Side-chain swaps in a nanobody designed against an Actinomycetes nitroreductase

Target nitroreductase: MGNVDFSERARSRYPGGRPTEEALGIQRRFMRVIERGLAPFAIVLETRGRTSGATRRVPLVMVRRRGIRYVVSMLGPDVGWVRNVHAADGRAAIIRRRREEVVLSEVPVPERPPILRRYLLIALGARPHMKVHWNSPLRDFERVAGDYPVFRVDRATP

Starting nanobody: QVQLVESGGGLVQAGGSLRLSCAASGSLLRFNEVGWYRQAPGKQREVVATSLFRGFTDYADSVKGRFTISRDNDKNTVDLQMNNLKPEDTADYYCRAIRFSFEPGFYSYWGQGTQVTVSS

Here is the predicted structure of the unmutated complex.
């Protein structure tokens, strides 16, 4: 029995929706690559902790569709960065070589399916965690769209 | 799916050298990190050296200057040259390939391991 159960192994590293110390170490190494602009489709999302006020950083895939930028929570709404974004009324920053202040606006559920399908096309590690295949028809995405928050990313105006 | 097969472990005197090699059954290009981990008796597994996307490398402080990782994406190999070996380098060494998917993380493949024993 090799190590072929990718979905179960991937999920075991995020008990209760929080990364293990191993996952955090891997994330930190990869965030250094993202911050140097060396990882296509990737950004570091910076939020403020809702109780501590401490800066939090997570690596995310950012997809573009029809000129609009989006990020997705493939673990659902009960993750730290989503809760921090809601508590800050959508205020956050994205980092890729430079830091850009942004506002994240949650996309209504009916509008999510084409964004989620495009997300799965490029977010290869998300595939074991989601209940649809990247080449599934949009109607399959409609069935699961409520499970995965999607945020539109706009530059923050002064 | 990929299989990872390590070779090159063994018994060596302190101050000596070994070269570990990891051969992959498929393309390593689909992985963001390929590298070497080790586990000494009674200790947790730790990262030793990694070759990350676009040639970025990272080393544990305890091996910097002594170990060199090299990755050959055409041959689908990742090697660890270990010089000036010390008894504290004694461990089981594992090859690992990781695909990072961002939140919620990653998945990976491990090799079966190769034992390195450094005698004083």

The site includes a helical stretch of the target where charged E22, R29 and R32 lie beside hydrophobic I26, F30 and V33. The nanobody's three binding loops, CDR1 to CDR3, meet this stretch, and CDR3 continues toward the target's P59 strand and its residues around M74 and H129.

All structures and binding outcomes here come from computation, and none is measured. Numbering runs sequentially along each chain, without an antibody scheme. Swaps are always in the binder, and each candidate is made from and compared with the best design so far.

Candidate 1. E33 in CDR1 forms a salt bridge with target R29. What does E33->L do?

Result: It ranks lower, with no reliable predicted pose. Leucine cannot balance the arginine's charge, which is the likely cost.

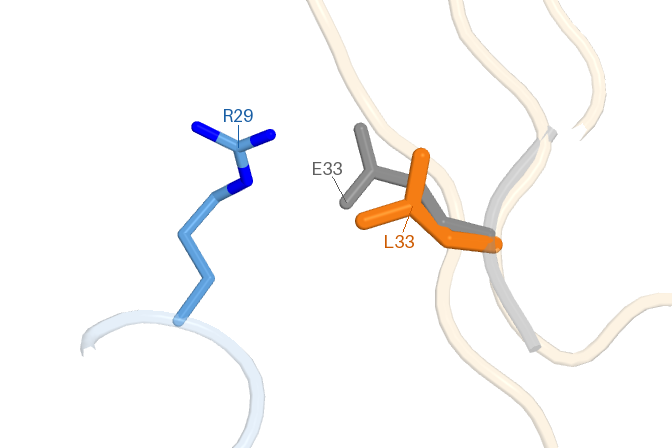
E33->L overlaid on the earlier pose beside target R29, with the old side chain gray, the new one orange and target residues blue. In every panel, a dashed line is a polar contact in that particular model; the text goes by what most predictions agree on, which may be fewer bonds.

Candidate 2. D58 in CDR2 pairs its charge with target R32. How does D58->A fare?

Result: The swap ranks lower, and the binder's placement is uncertain. This arginine, too, seems to need an acidic partner.

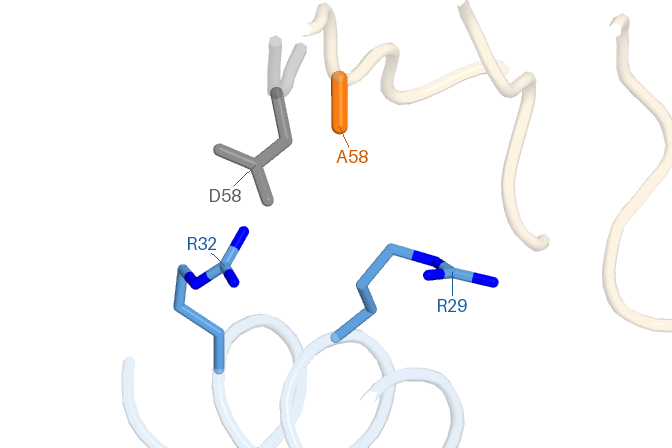
D58->A beside target R29 and R32.

Candidate 3. In CDR3, F106 lies against target R13, E22, A23 and I26, and Y109 against target F6. What follows from F106->E with Y109->F?

Result: The pair ranks lower and yields no dependable pose. Glutamate may sacrifice hydrophobic contact and repel target E22, though neither swap is tested alone.

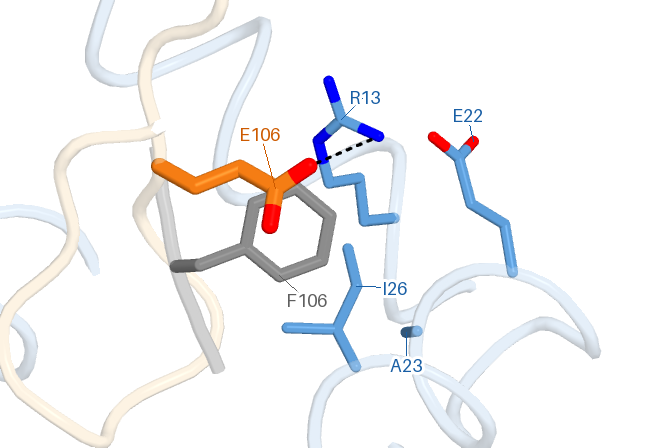
F106->E among target R13, E22, A23 and I26.

Candidate 4. R96 in CDR3 makes a salt bridge to target E22 but sits near the like charge of target R13. Where does R96->Q rank?

Result: Far lower, without a trustworthy pose. The attraction to E22 apparently outweighs any repulsion from R13.

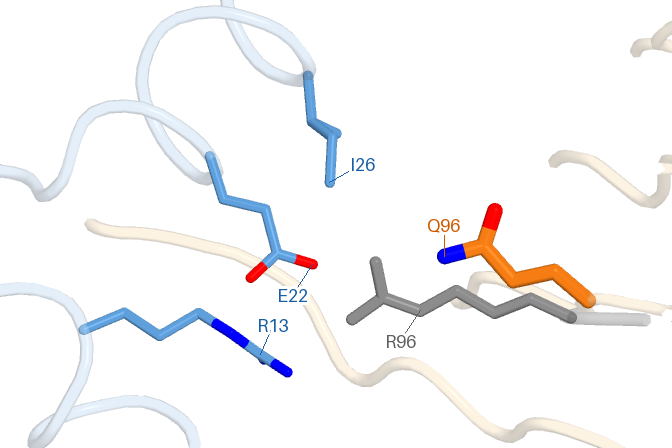
R96->Q near target R13, E22 and I26.

Candidate 5. Binder Y109 rests its ring on target F6. What is the effect of Y109->S?

Result: The rank is about the same, so the starting design stays. Serine makes no lasting target contact, suggesting that the ring contributes little.

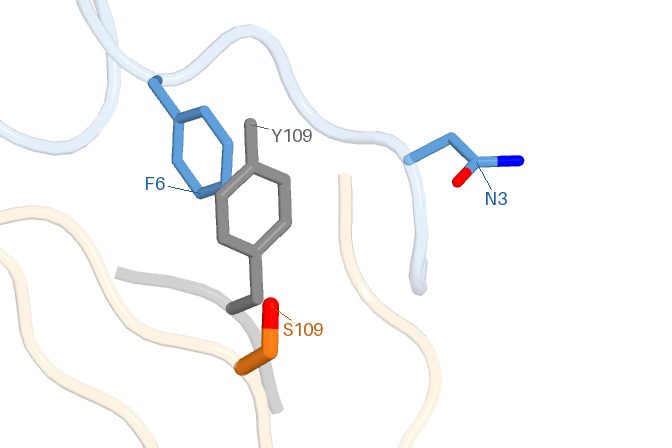
Y109->S near target N3 and F6.

Candidate 6. F100 in CDR3 contacts target I26, Q27, F30 and P59. How does F100->I compare?

Result: It ranks roughly level and is not kept. Isoleucine retains target I26 and F30, while binder P104 loses target M74. The aromatic ring appears dispensable.

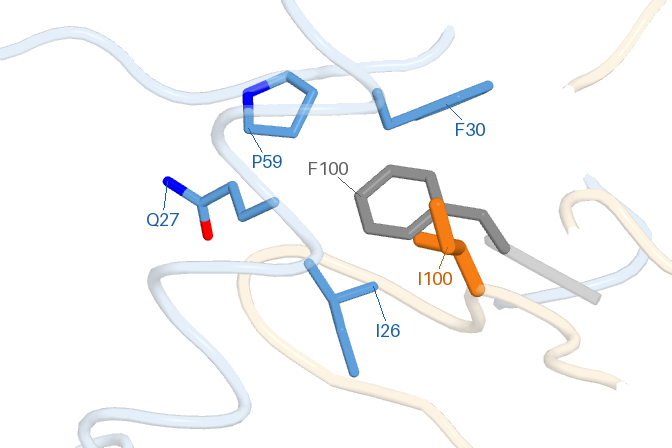
F100->I among target I26, Q27, F30 and P59.

Candidate 7. With F100 still on that largely hydrophobic patch, what does F100->D bring?

Result: This candidate ranks higher and becomes the best design so far. Aspartate leaves the patch for target G125. Binder S101 now meets target F30, and binder Y107 reaches target G125 and P128. A small polar residue may let the loop settle in a way that isoleucine does not.

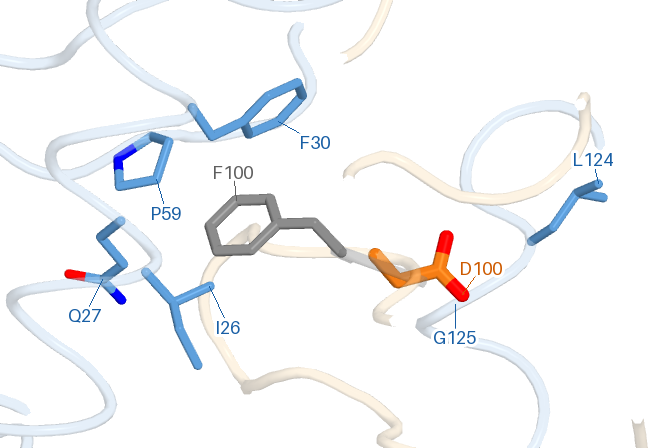
F100->D with target I26, F30, P59 and G125.

Candidate 8. Binder E33 pairs with target R29, binder D58 touches R29 and pairs with target R32, and binder S101 meets target F30. What comes of E33->D, D58->E and S101->A?

Result: Together they rank far lower, and no pose is well supported. Both charges survive, so the salt bridges may depend on side-chain length, but the swaps' effects cannot be separated.

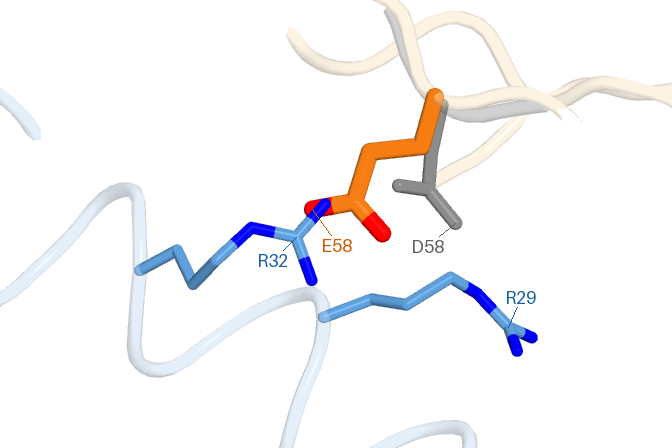
D58->E overlaid on the earlier pose beside target R29 and R32.

Candidate 9. In CDR3, F102 sits among target F30, A42, P59, L60 and V61, while Y107 touches target F6, G125 and P128. How do F102->D and Y107->F perform?

Result: The candidate ranks far lower, with its placement unresolved. Putting a charge into a hydrophobic pocket is probably more disruptive than removing tyrosine's hydroxyl.

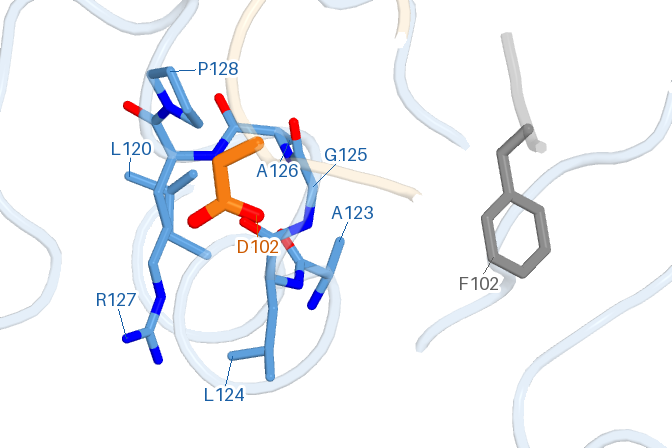
F102->D overlaid on the earlier pose, with target L120 and A123 through P128.

Candidate 10. T50 in CDR2 grazes target R29. In CDR3, S101 touches target F30, and P104 lies on target M74, L75 and H129. What happens with T50->V, S101->A and P104->D?

Result: The set ranks higher, and all three swaps carry forward. V50 and A101 keep their predecessors' contacts. D104 stays on target M74 and L75 and hydrogen-bonds to target Y119 and, through its backbone, H129. Binder R45 gains a salt bridge to target E22, while binder D100 loses target G125. The new polar bonds may explain the gain, though no swap is isolated.

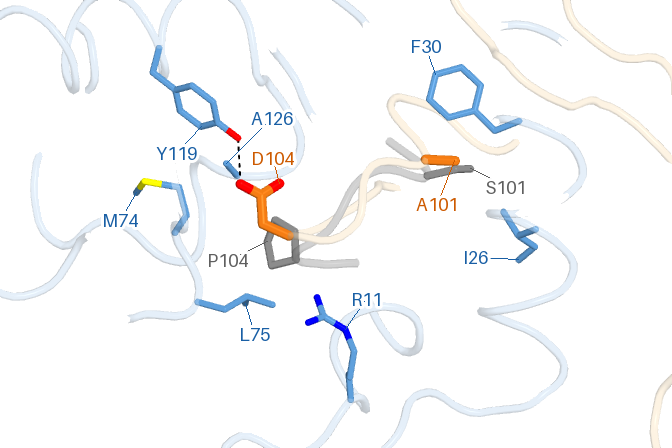
P104->D and S101->A with target F30, M74, L75 and Y119.

Candidate 11. Binder E103 touches target V58 and hydrogen-bonds to target W81 and the P59 backbone. Binder D104 holds the contacts just described, and Y107 meets target F6, L124 and G125. Where do E103->Y, D104->K and Y107->Q lead?

Result: They rank far lower and give no reliable pose. Losing neighboring acids while adding a lysine may suit this arginine-rich target poorly.

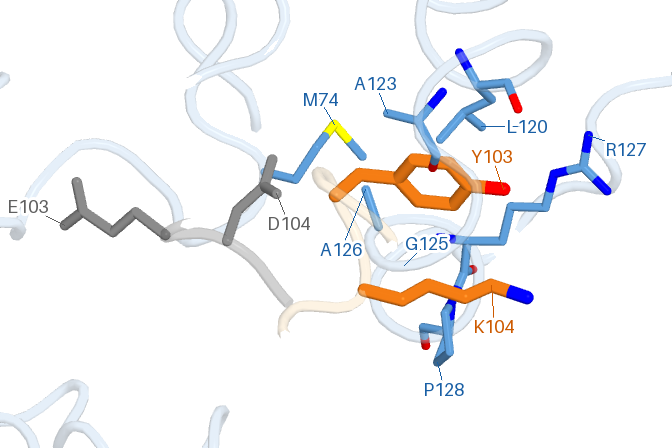
E103->Y and D104->K overlaid on the earlier pose, with target M74, G125, A126 and R127.

Candidate 12. Binder D104 still bonds to target Y119 and H129, and Y107 still meets target F6, L124 and G125. What about D104->Y with Y107->Q?

Result: Ranking higher, this becomes the best design so far. Y104 spreads over target M74, G125, A126 and H129, keeping the backbone bond to H129, while Q107 has no persistent contact. Binder D100 gains a hydrogen bond to the target G125 backbone, and the binder F102 backbone gains one to target Q27, although binder R45 loses its salt bridge. The ring's broad packing plausibly helps, but Q107 may also contribute.

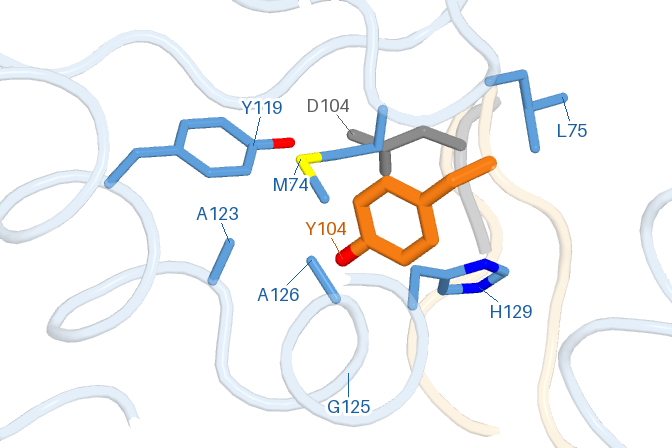
D104->Y among target M74, Y119, G125, A126 and H129.

Candidate 13. Binder Y104 now covers target M74, G125, A126 and H129. What does Y104->G change?

Result: Glycine ranks lower. Its only contact is a backbone hydrogen bond to target Y14, and neighboring binder residues F102 and E103 lose bonds. A side chain here seems to supply packing and steady the loop.

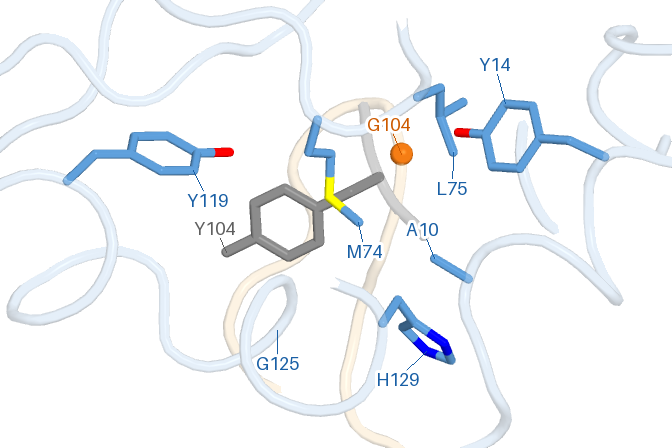
Y104->G with target Y14, M74, G125 and H129.

Candidate 14. L52 in CDR2 rests on target R29 and V33, and G105 in CDR3 brushes target Y14. How do L52->Y and G105->N rank?

Result: Far lower, even though Y52 hydrogen-bonds to target R29 and N105 to target H129. The pose moves, separating binder F53 from target V33 and binder Y104 from target M74. Added bulk at either position may displace existing packing.

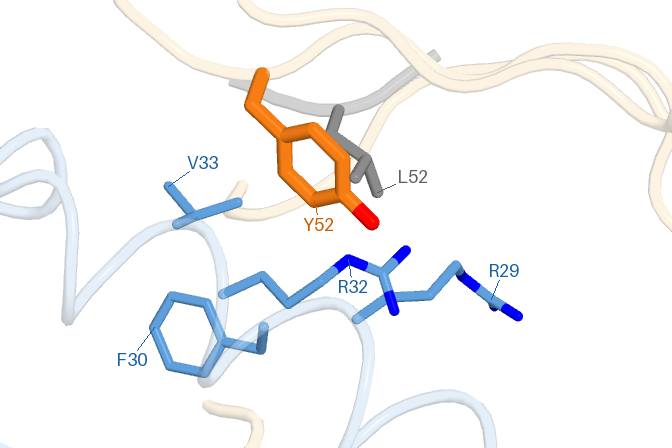
L52->Y beside target R29, F30, R32 and V33.

Candidate 15. F56 in CDR2 lies on target R36 and L38, binder R96 pairs with target E22, and binder D100 bonds to target G125. What do F56->Y, R96->K and D100->Y produce?

Result: The combination ranks far lower, and the binder repositions. Y56 hydrogen-bonds to target R36, and K96 keeps the salt bridge. Y100 trades target G125 for F30 and P59, while binder N32 and A101 lose F30. A ring at 100 may undo the arrangement that aspartate allows, though the other swaps could share the blame.

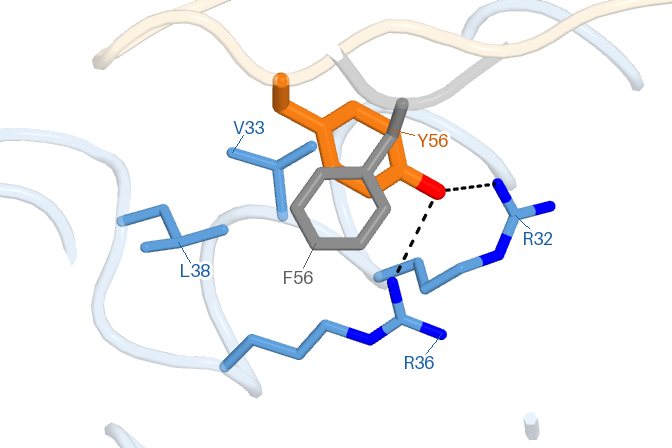
F56->Y beside target R32, V33, R36 and L38.

Candidate 16. N32 in CDR1 and A101 in CDR3 both touch target F30, and binder G105 just reaches target Y14. What is the outcome of N32->V, A101->Y and G105->K?

Result: This set ranks far lower, in an altered pose. V32 keeps target F30, Y101 turns to target I26 and Q27, and K105 meets target M74, L75 and H129, close to positively charged R13. Crowding and charge repulsion are both plausible causes.

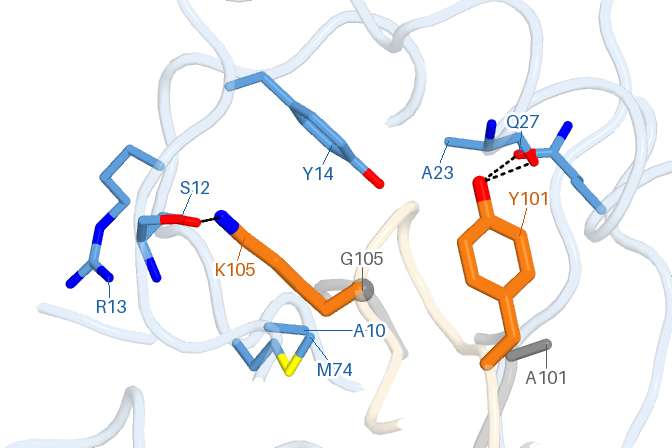
A101->Y and G105->K with target R13, Y14, Q27 and M74.

Candidate 17. Binder V50 skims target R29, L52 contacts target R29 and V33, and G105 lightly touches target Y14. How do V50->R, L52->F and G105->R fare?

Result: They rank far lower, leaving the pose undetermined. All three add bulk, and the new arginines may be repelled by the target's own.

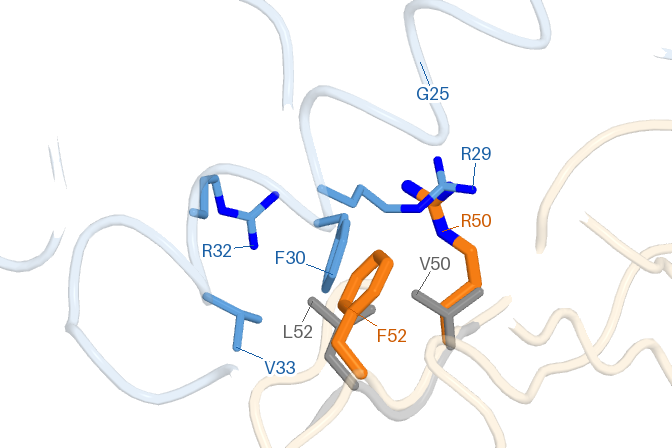
L52->F and V50->R overlaid on the earlier pose near target R29, R32 and V33.

Candidate 18. Binder R96 pairs with target E22. Binder E103 touches target V58 and L60 and hydrogen-bonds with target Y14, P59 and M74, while F106 lies on target R13, A23 and I26. What follows from R96->L, E103->Y and F106->Y?

Result: The candidate ranks far lower, and its pose changes. Y103 contacts a broad target surface including Y14, L75 and W81, and Y106 hydrogen-bonds to target E22, but L96 has no stable partner. The added contacts do not explain the drop. Losing the salt bridge might, as with R96->Q.

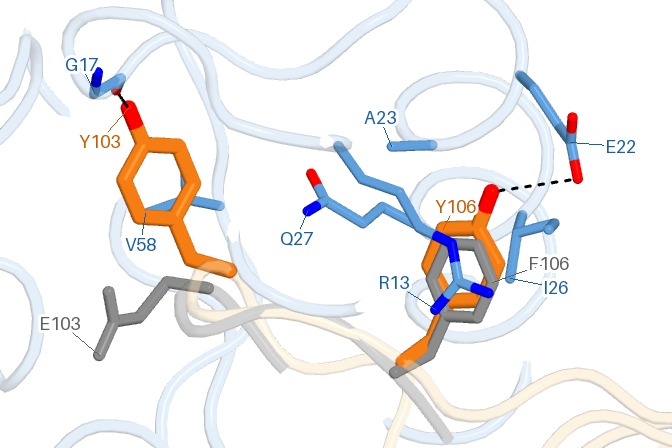
E103->Y and F106->Y with target R13, G17, E22, Q27 and V58.

The best design overall is candidate 12, which carries T50->V, F100->D, S101->A, P104->Y and Y107->Q and ranks far higher than the start in predicted binding.

Final nanobody: QVQLVESGGGLVQAGGSLRLSCAASGSLLRFNEVGWYRQAPGKQREVVAVSLFRGFTDYADSVKGRFTISRDNDKNTVDLQMNNLKPEDTADYYCRAIRDAFEYGFQSYWGQGTQVTVSS

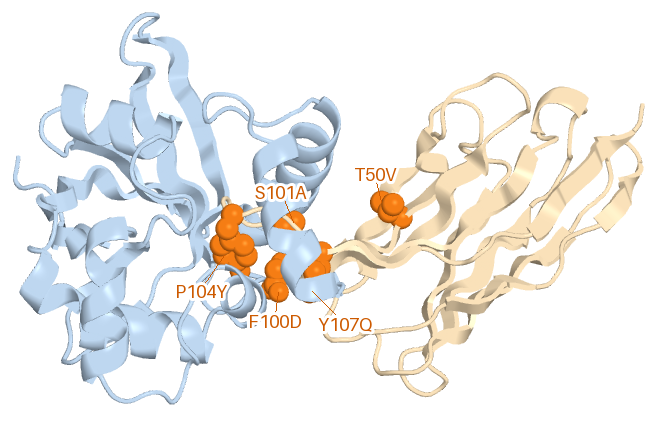
The whole final complex, with the target pale blue, the binder pale orange and side chains that differ from the start as orange spheres.

Against this target, the predictions favor matched charges along the helix: binder E33 for target R29, D58 for target R32, and R96 for target E22. Neutralizing any one lowers the rank, and even charge-preserving replacements appear only in combinations that rank far lower. Binder Y37 adds a hydrogen bond to target R29, while hydrophobic binder L52, F53 and F56 cover the region around target V33 and L38.

In CDR3, the predictions favor hydrophobic I98 and F106 against target I26, F102 in the pocket by target F30 and V61, and E103 along the target's P59 strand. They prefer aspartate to a large hydrophobic residue at binder position 100, and tyrosine to glycine at 104, where the ring covers target M74 and H129. The ring at binder 109 seems optional. On the weaker evidence of combined swaps, they disfavor acids at binder 102 and 106, tyrosine at 103, extra bulk at 52, 101 and 105, and new positive charges facing this arginine-rich surface.